# Fitting a nanobody to glutaredoxin

A loop glutamate, set among phenylalanines, marks this site on glutaredoxin from Enterobacteriaceae. The helices beside it offer a nanobody binder a mixture of nonpolar and polar side chains. Nothing here is measured: all structures and effects on binding are computed predictions.

Target sequence: MSINSDGKPLLTGKRSPAIEEWLRKVNGYANKLLLPRFAKSAFDEFSTPAARKYFVDKKEASAGNFADLLAHSDGLIKNISDDLRALDKLIVKPNAVNGELSEDDIQLFPLLRNLTLVAGINWPSRVADYRDNMAKQTQINLLSSMAI

Starting binder sequence: EVQLVESGGRLVRTGGSLRLSCAASGYTSGTEIMGWFRQAPGKEREVVAAIFGGNILKWYADSVKGRFTISRDNAKNTVYLQMNSLKPEDTAVYYCARGRAFGFGGYDESEYDYWGQGTQVTVSS

A model of the two together, with the target as the first chain:
């Protein structure tokens, strides 16, 4: 068991090939849901019209037109809802996806938190429990109040 | 506007300890990934440590595991890097960086949008 210099345990869990595959699949399309919603968010990175325009111009070059992506989200919302049902079966504990905290949690929880910006996702119960427990454990607010 | 100011870099002896601070001004809720990077002369900048959220999801480069600790004090909007058992190889300019709110894993510097100016750490034999 690894312990960092403040006496707290380091990440002791192993990564899971199933979680890594899930992340790879979802990361292949999640930005099409997330980037347009980030651009409309209340994040302080977008506190000026110029900062927002810079972000939009830069990211549309690779992701596509944001207005079109927002208008045609339904298919991707169905896809992520289906993929969350698959994830639901893989979660071992609500406070550690693989049973003990691992590098998989560092990649999974921020993605799930970001997905709370997307209205209309069907969150399976074990995934929602994990999301909510990780938010409490990390003291990170979810983004549901800005969902669109 | 987010601004990051590092402090605490100085000359220390091998085996010594040093604590770096990164004060964030402007809005920060402690919900973004924060990282420490370093760049030694003639080398590429590399990630040293990252923290997501409170003090639970932390990551360290293999070269510093067990010697360095990243921590966050959200009340002070400050991220720390406690460096123990310092070696000459740790000599570098250390940068604090803040990632995007939608970022994940803190390994890649392209995931960080805001950077401090850096603070020099020199470890003498």
């Amino acid at each position: 068991m690894s312990i960092n210099s403040d006496g707290k345990p380091l990440l002791t869990g192993k990564r899971s090939p199933a979680i890594e595959e899930w992340l790879r699949k979802v990361n292949g399309y999640a930005n099409k849901l997330l980037l347009p919603r980030f651009a409309k968010s209340a994040f302080d990175e977008f506190s000026t019209p110029a900062a927002r325009k810079y972000f939009v111009d830069k990211k549309e070059a690779s992701a596509g037109n944001f207005a079109d992506l927002l208008a045609h989200s339904d298919g991707l919302i169905k896809n992520i809802s289906d993929d969350l049902r698959a994830l639901d079966k893989l979660i071992v504990k609500p406070n550690a996806v693989n049973g003990e905290l691992s590098e998989d949690d560092i990649q999974l929880f921020p993605l799930l938190r970001n997905l709370t910006l997307v209205a209309g996702i069907n969150w399976p119960s074990r995934v929602a429990d994990y999301r909510d427990n990780m938010a409490k454990q990390t003291q990170i607010n979810l983004l549901s109040s800005m969902a669109i | 506007e987010v601004q990051l100011v590092e402090s605490g870099g100085r000359l220390v002896r091998t085996g010594g300890s040093l604590r770096l601070s990164c004060a964030a001004s402007g809005y920060t809720s402690g919900t973004e990934i924060m990282g420490w990077f370093r760049q030694a002369p003639g080398k590429e900048r590399e990630v040293v440590a990252a923290i997501f959220g409170g003090n639970i999801l932390k990551w360290y480069a293999d070269s510093v595991k067990g010697r360095f600790t990243i921590s966050r004090d959200n009340a002070k909007n400050t991220v720390y890097l406690q460096m123990n058992s310092l070696k000459p190889e740790d000599t570098a300019v250390y940068y604090c960086a803040r990632g995007r709110a939608f970022g994940f894993g803190g390994y890649d510097e392209s995931e960080y949008d805001y950077w401090g100016q850096g603070t020099q750490v020199t470890v003498s034999s």

Each round mutates the parent sequence, meaning the best binder so far, and is judged against it. Residues belong to the binder unless marked as the target's.

## Round 1: Leu57Asp and Arg98Asn

Problem: Do Leu57Asp and Arg98Asn weaken the interaction with the target?

Solution: Yes, they are predicted to weaken it. In the parent sequence, Leu57 in CDR2 rests against target Ile106 and Thr138, while Arg98 in CDR3 forms a salt bridge with target Glu45. The variant cannot be placed reliably. Losing either the nonpolar contact or the charge pair could be responsible.

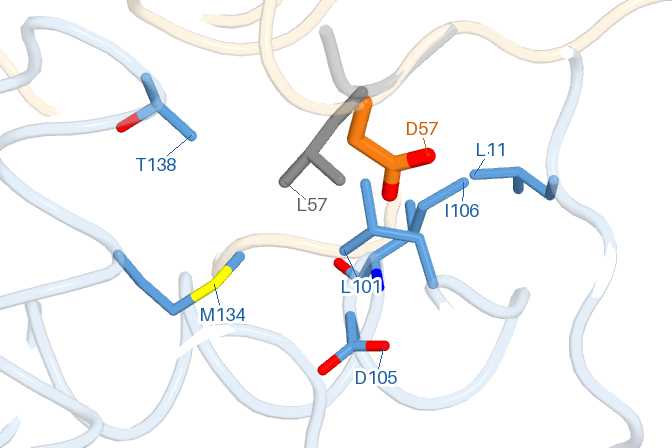
Leu57Asp overlaid on the earlier pose, with the old side chain gray, the new one orange, and target residues including Ile106 and Thr138 blue. Here and below, any dashes link polar atoms that lie close in one sampled model; the text counts only contacts that most of the models share.

## Round 2: Leu57Asn and Phe104Ser

Problem: What is the verdict on Leu57Asn with Phe104Ser?

Solution: Detrimental, by prediction. Polar groups replace both the leucine and Phe104 in CDR3, which only grazes target Gln107 and Pro110. No dependable pose emerges, and the two effects cannot be separated.

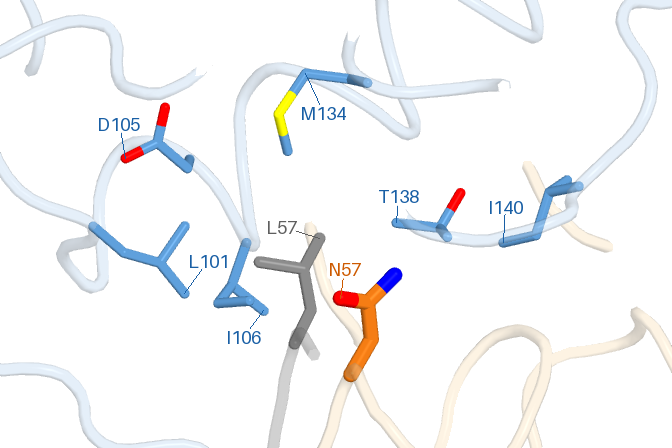
Leu57Asn with target Ile106, Met134 and Thr138.

## Round 3: Phe104Gln

Problem: Does Phe104Gln affect how the binder binds?

Solution: It seems to: predicted binding improves, and Gln104 is carried forward. The ring's faint contacts give way to similarly light ones with target Asn27, Pro110, Leu111 and Asn114. Elsewhere, binder Trp59 gains contact with target Glu103. An amide may suit this partly polar patch better than an aromatic ring.

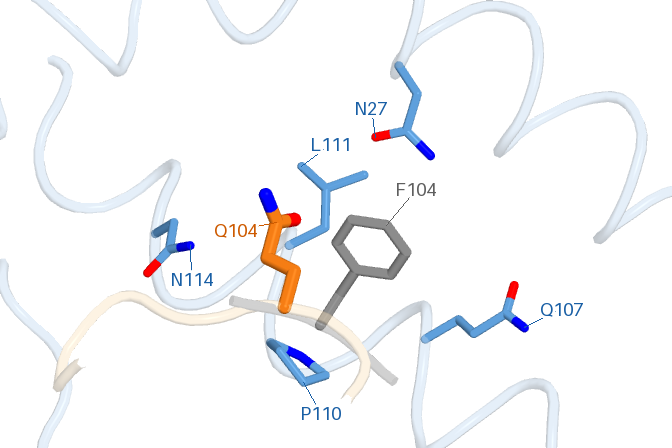
Phe104Gln with target Asn27, Gln107, Pro110, Leu111 and Asn114.

## Round 4: Gly53Ser and Ile56Val

Problem: Do Gly53Ser and Ile56Val loosen the interaction?

Solution: Yes, the modelled interaction weakens. In CDR2, Ser53 presses on target Ile140, which glycine only brushes, while Val56 loosens isoleucine's hold on target Gln137 and Thr138. Binder Gly54 also loses its backbone hydrogen bond to target Thr138, a plausible cost.

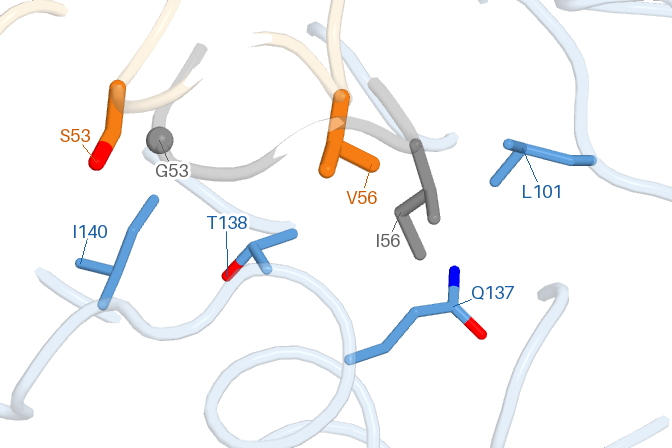
Gly53Ser and Ile56Val with target Gln137, Thr138 and Ile140.

## Round 5: Leu57Ile

Problem: What is the verdict on Leu57Ile?

Solution: Detrimental in the model. Isoleucine keeps leucine's contacts with target Ile106 and Thr138 but misses target Met134. The binder shifts, and its Gly54 backbone bond breaks. Shape appears to matter here as well as nonpolar character.

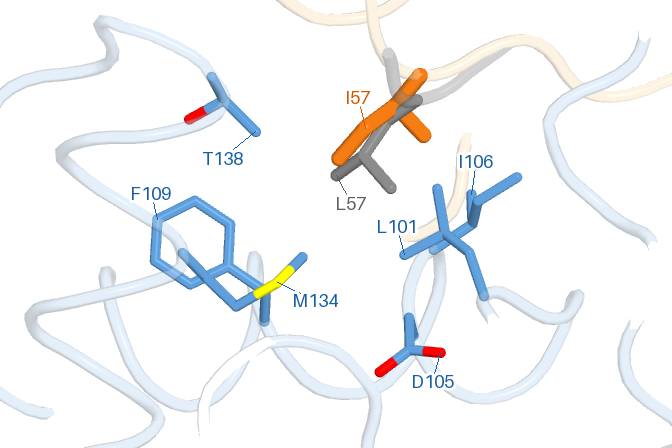
Leu57Ile with target Ile106, Phe109, Met134 and Thr138.

## Round 6: Gly54Ser and Gly105Phe

Problem: Do Gly54Ser and Gly105Phe affect binding?

Solution: They seem to: computed binding improves, and both join the parent sequence. Ser54 keeps the backbone bond to target Thr138 and adds a side-chain hydrogen bond to that residue's backbone. In CDR3, Phe105 lies against target Ile106 and Gln107, where glycine has no steady partner. Either mutation could supply the gain.

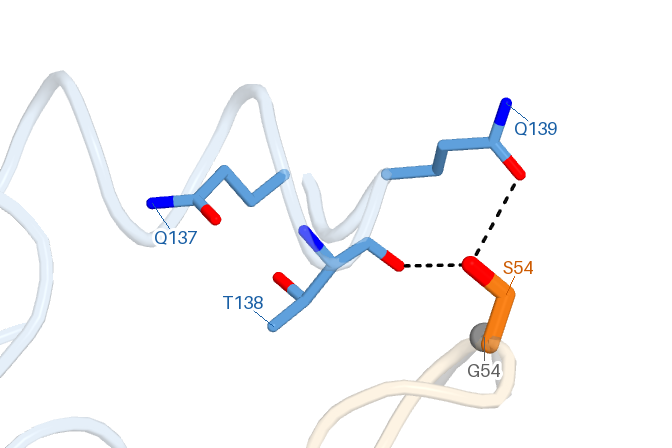
Gly54Ser with target Gln137, Thr138 and Gln139.

## Round 7: Trp59Leu

Problem: Does Trp59Leu weaken the interaction?

Solution: Yes, weaker binding is predicted. Trp59 in CDR2 leans on target Glu103 and hydrogen-bonds to it. Leucine meets target Ile106 instead, the pose moves, and binder Tyr60 leaves target Leu10. Leucine's side chain cannot donate a hydrogen bond, which probably contributes.

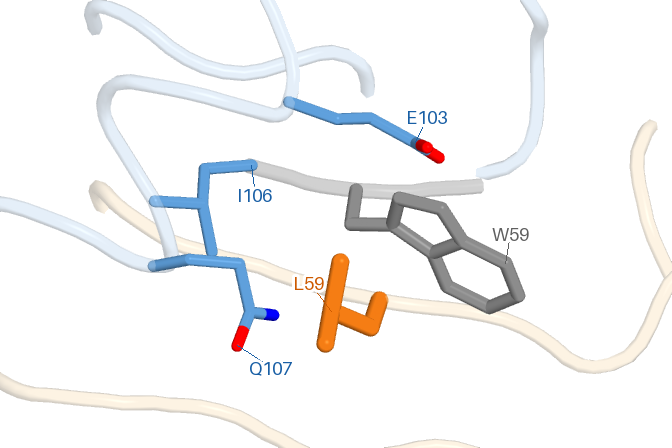
Trp59Leu with target Glu103, Ile106 and Gln107.

## Round 8: Thr28Tyr and Gly53Lys

Problem: What is the verdict on Thr28Tyr with Gly53Lys?

Solution: Detrimental to predicted binding. Thr28 in CDR1 skims target Asp44, and Gly53 skims target Thr138 and Ile140, but neither replacement finds a lasting partner. In the shifted pose, a new salt bridge from framework Lys65 to target Glu103 apparently cannot offset losing the Ser54 backbone bond, the Trp59 hydrogen bond and the Tyr60 contact.

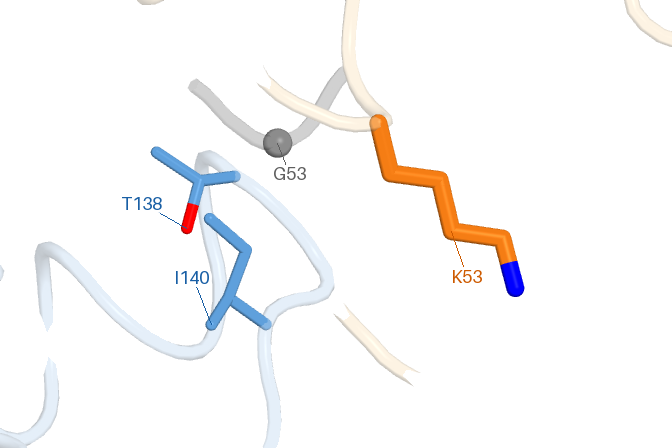
Gly53Lys with target Thr138 and Ile140.

## Round 9: Gly53Ile

Problem: Does Gly53Ile change how the binder binds?

Solution: It seems to: modelled binding weakens. Ile53 settles against target Ile140 and the Lys65 salt bridge appears again, but the binder moves, Ser54 loses its backbone bond, and Leu57 leaves target Met134. A side chain at position 53 may push its neighbours out of place.

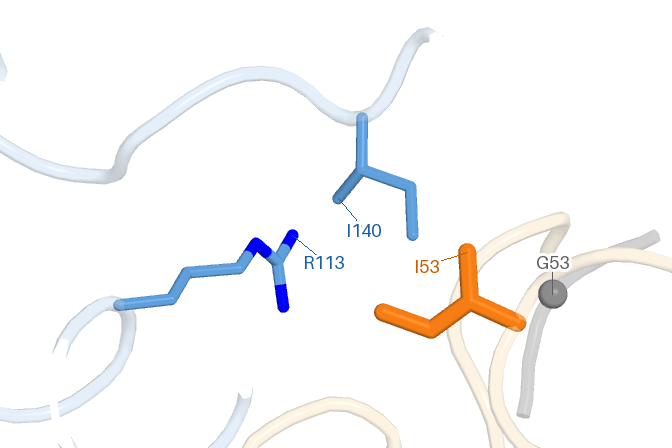
Gly53Ile with target Arg113 and Ile140, the old binder overlaid on the new pose.

## Round 10: Leu57Asn

Problem: Does Leu57Asn alone weaken the interaction?

Solution: Yes, the predicted loss is large. Leu57 now nestles among target Asp105, Ile106, Met134 and Thr138, whereas the asparagine variant has no trustworthy pose. A polar amide is probably a poor match for this largely nonpolar patch.

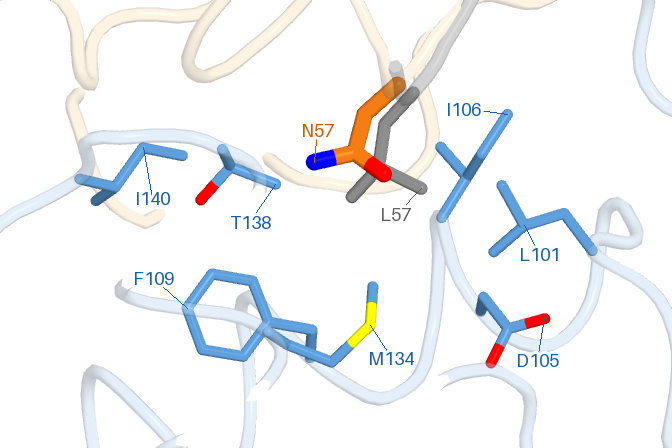
Leu57Asn overlaid on the earlier pose, with target Asp105, Ile106, Met134 and Thr138.

## Round 11: Ala101His

Problem: What is the verdict on Ala101His?

Solution: Neutral by prediction, so alanine stays. Ala101 in CDR3 touches target Phe43 and bonds through its backbone to target Glu45. Histidine keeps these, adding packing and a hydrogen bond with target Glu45 and a backbone bond to target Arg113. The contacts do not explain the lack of benefit.

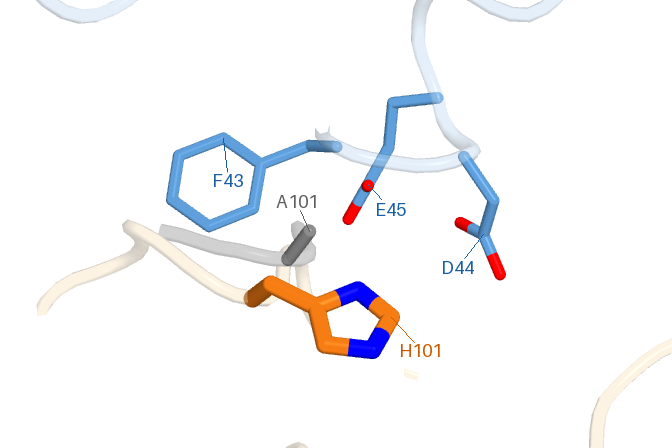
Ala101His with target Phe43, Asp44 and Glu45.

## Round 12: Gly106Phe

Problem: Does Gly106Phe affect binding?

Solution: It seems to: predicted binding improves greatly, and Phe106 is kept. This CDR3 glycine has no stable contact, whereas the ring covers target Ile106. Binder Asn55 gains a hydrogen bond to the backbone of target Gln137, Ile56 reaches target Leu101, and Phe102 reaches target Glu45, although Tyr60 leaves target Leu10. Burying nonpolar surface plausibly helps seat both loops.

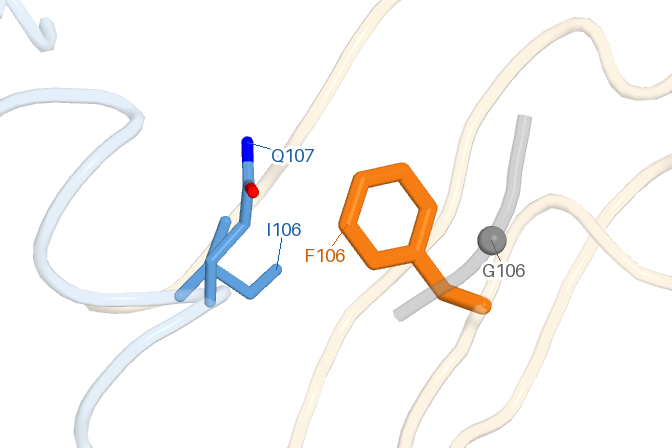
Gly106Phe with target Ile106 and Gln107.

## Round 13: Phe105Gly

Problem: Does Phe105Gly weaken the interaction?

Solution: Yes, computed binding falls sharply. Phe105 now rests on target Asn27, and glycine offers no steady replacement. The pose shifts: Arg98 pairs with target Glu45, but Phe52 leaves target Ile106, Ala101 leaves target Phe43, and Asn55 loses its hydrogen bond. The ring seems to brace the wider interface.

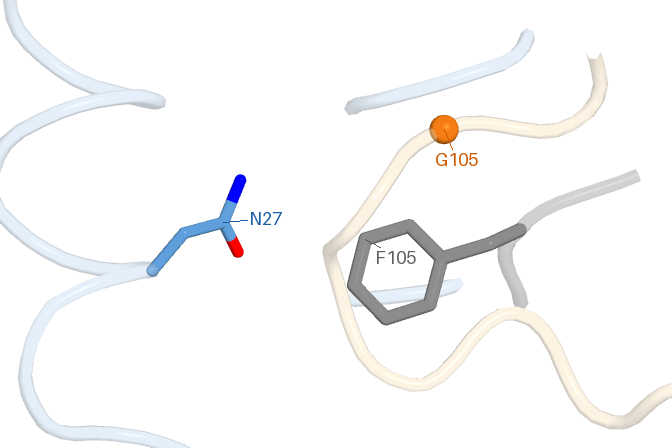
Phe105Gly with target Asn27.

## Round 14: Ile56Val

Problem: What is the verdict on Ile56Val alone?

Solution: Neutral in the model, and isoleucine stays. Valine retains target Leu101 and Gln137 while giving up target Met134 and Thr138. This tolerance suggests that Gly53Ser is the costly mutation in round 4, though the parent sequence differs.

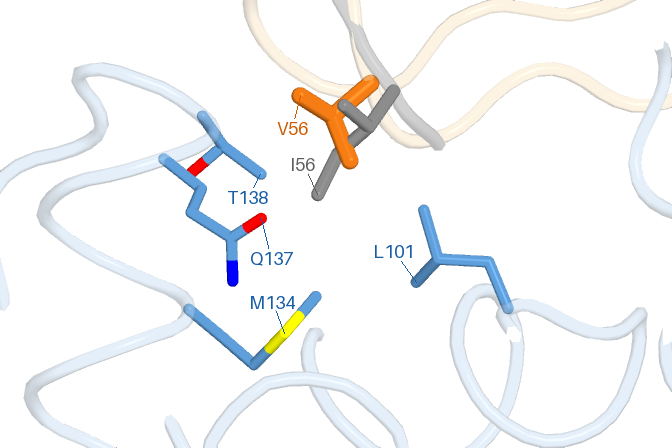
Ile56Val with target Leu101, Met134, Gln137 and Thr138.

## Round 15: Gly53Glu and Ser54Leu

Problem: Do Gly53Glu and Ser54Leu affect binding?

Solution: They seem to: predicted binding is far weaker, with no reliable pose. Glutamate brings bulk and charge to where Gly53 approaches target Thr138 and Ile140. Leucine removes the hydroxyl that bonds to target Thr138 and Gln139. Either could disrupt this part of CDR2.

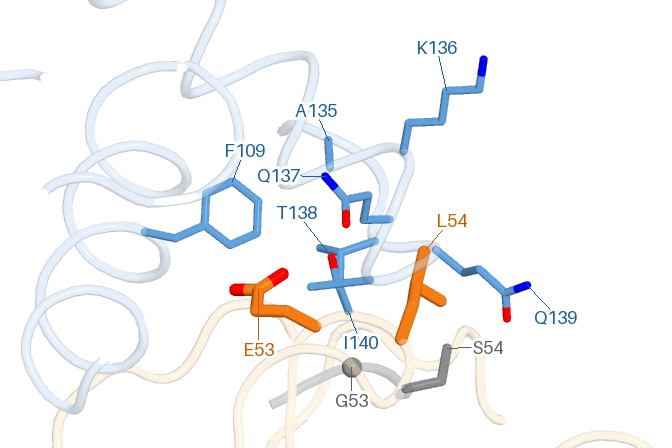
Gly53Glu and Ser54Leu overlaid on the earlier pose, with target Thr138, Gln139 and Ile140.

## Round 16: Thr31Ser and Ile56Val

Problem: Do Thr31Ser and Ile56Val weaken the interaction?

Solution: No, the modelled interaction is essentially unaffected, and neither is kept. Thr31 in CDR1 hydrogen-bonds to target Arg113 and sits against target Ile140, while serine only grazes them and target Asn141. Val56 again gives up target Met134 and Thr138. These contacts appear dispensable.

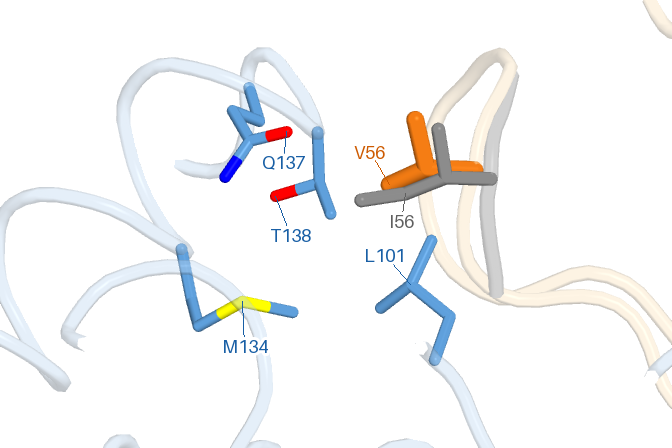
Ile56Val beside target Leu101, Met134, Gln137 and Thr138.

## Round 17: Glu32Lys

Problem: What is the verdict on Glu32Lys?

Solution: Neutral by prediction, so the parent sequence stands. Glu32 in CDR1 only brushes target Ile140, whereas lysine forms salt bridges with target Asp44 and Glu45. Meanwhile, Ser54's hydrogen bonds rearrange and Asn55 loses its bond to target Gln137, which may cancel the gain.

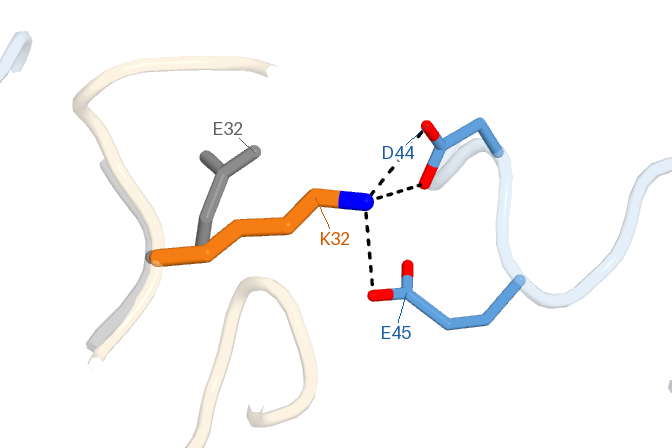
Glu32Lys with target Asp44 and Glu45.

## What this target wants from a binder

The best design comes from round 12. It carries Gly54Ser, Phe104Gln, Gly105Phe and Gly106Phe, has a confidently modelled interface, and is predicted to bind far better than the start.

Final binder sequence: EVQLVESGGRLVRTGGSLRLSCAASGYTSGTEIMGWFRQAPGKEREVVAAIFGSNILKWYADSVKGRFTISRDNAKNTVYLQMNSLKPEDTAVYYCARGRAFGQFFYDESEYDYWGQGTQVTVSS

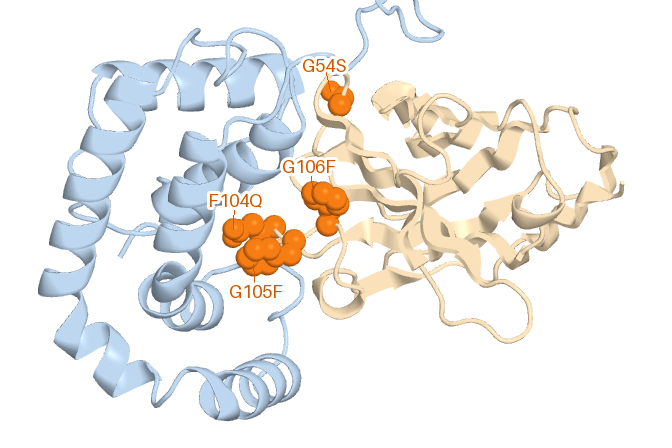
The whole final complex, with the target pale blue, the binder pale orange, and side chains that differ from the start as orange spheres.

In CDR2, the predictions favor leucine at 57 against target Ile106, Met134 and Thr138, tryptophan at 59 beside target Glu103, and glycine at 53. A small residue at 54 bonds to the backbone of target Thr138. Serine fits there, although its own benefit is never isolated.

In CDR3, they favor glutamine at 104, which in the final design hydrogen-bonds to target Asn27 and Asn114, and phenylalanines at 105 and 106, against target Asn27 and Ile106 respectively. Binder Phe52 and Phe102 also cover nonpolar target surface, but neither is varied.

Positions 31, 32, 56 and 101 tolerate the mutations tried without predicted gain, even where new polar bonds form. The predictions argue against polar or beta-branched residues at 57, side chains at 53, and removing the rings at 59 or 105.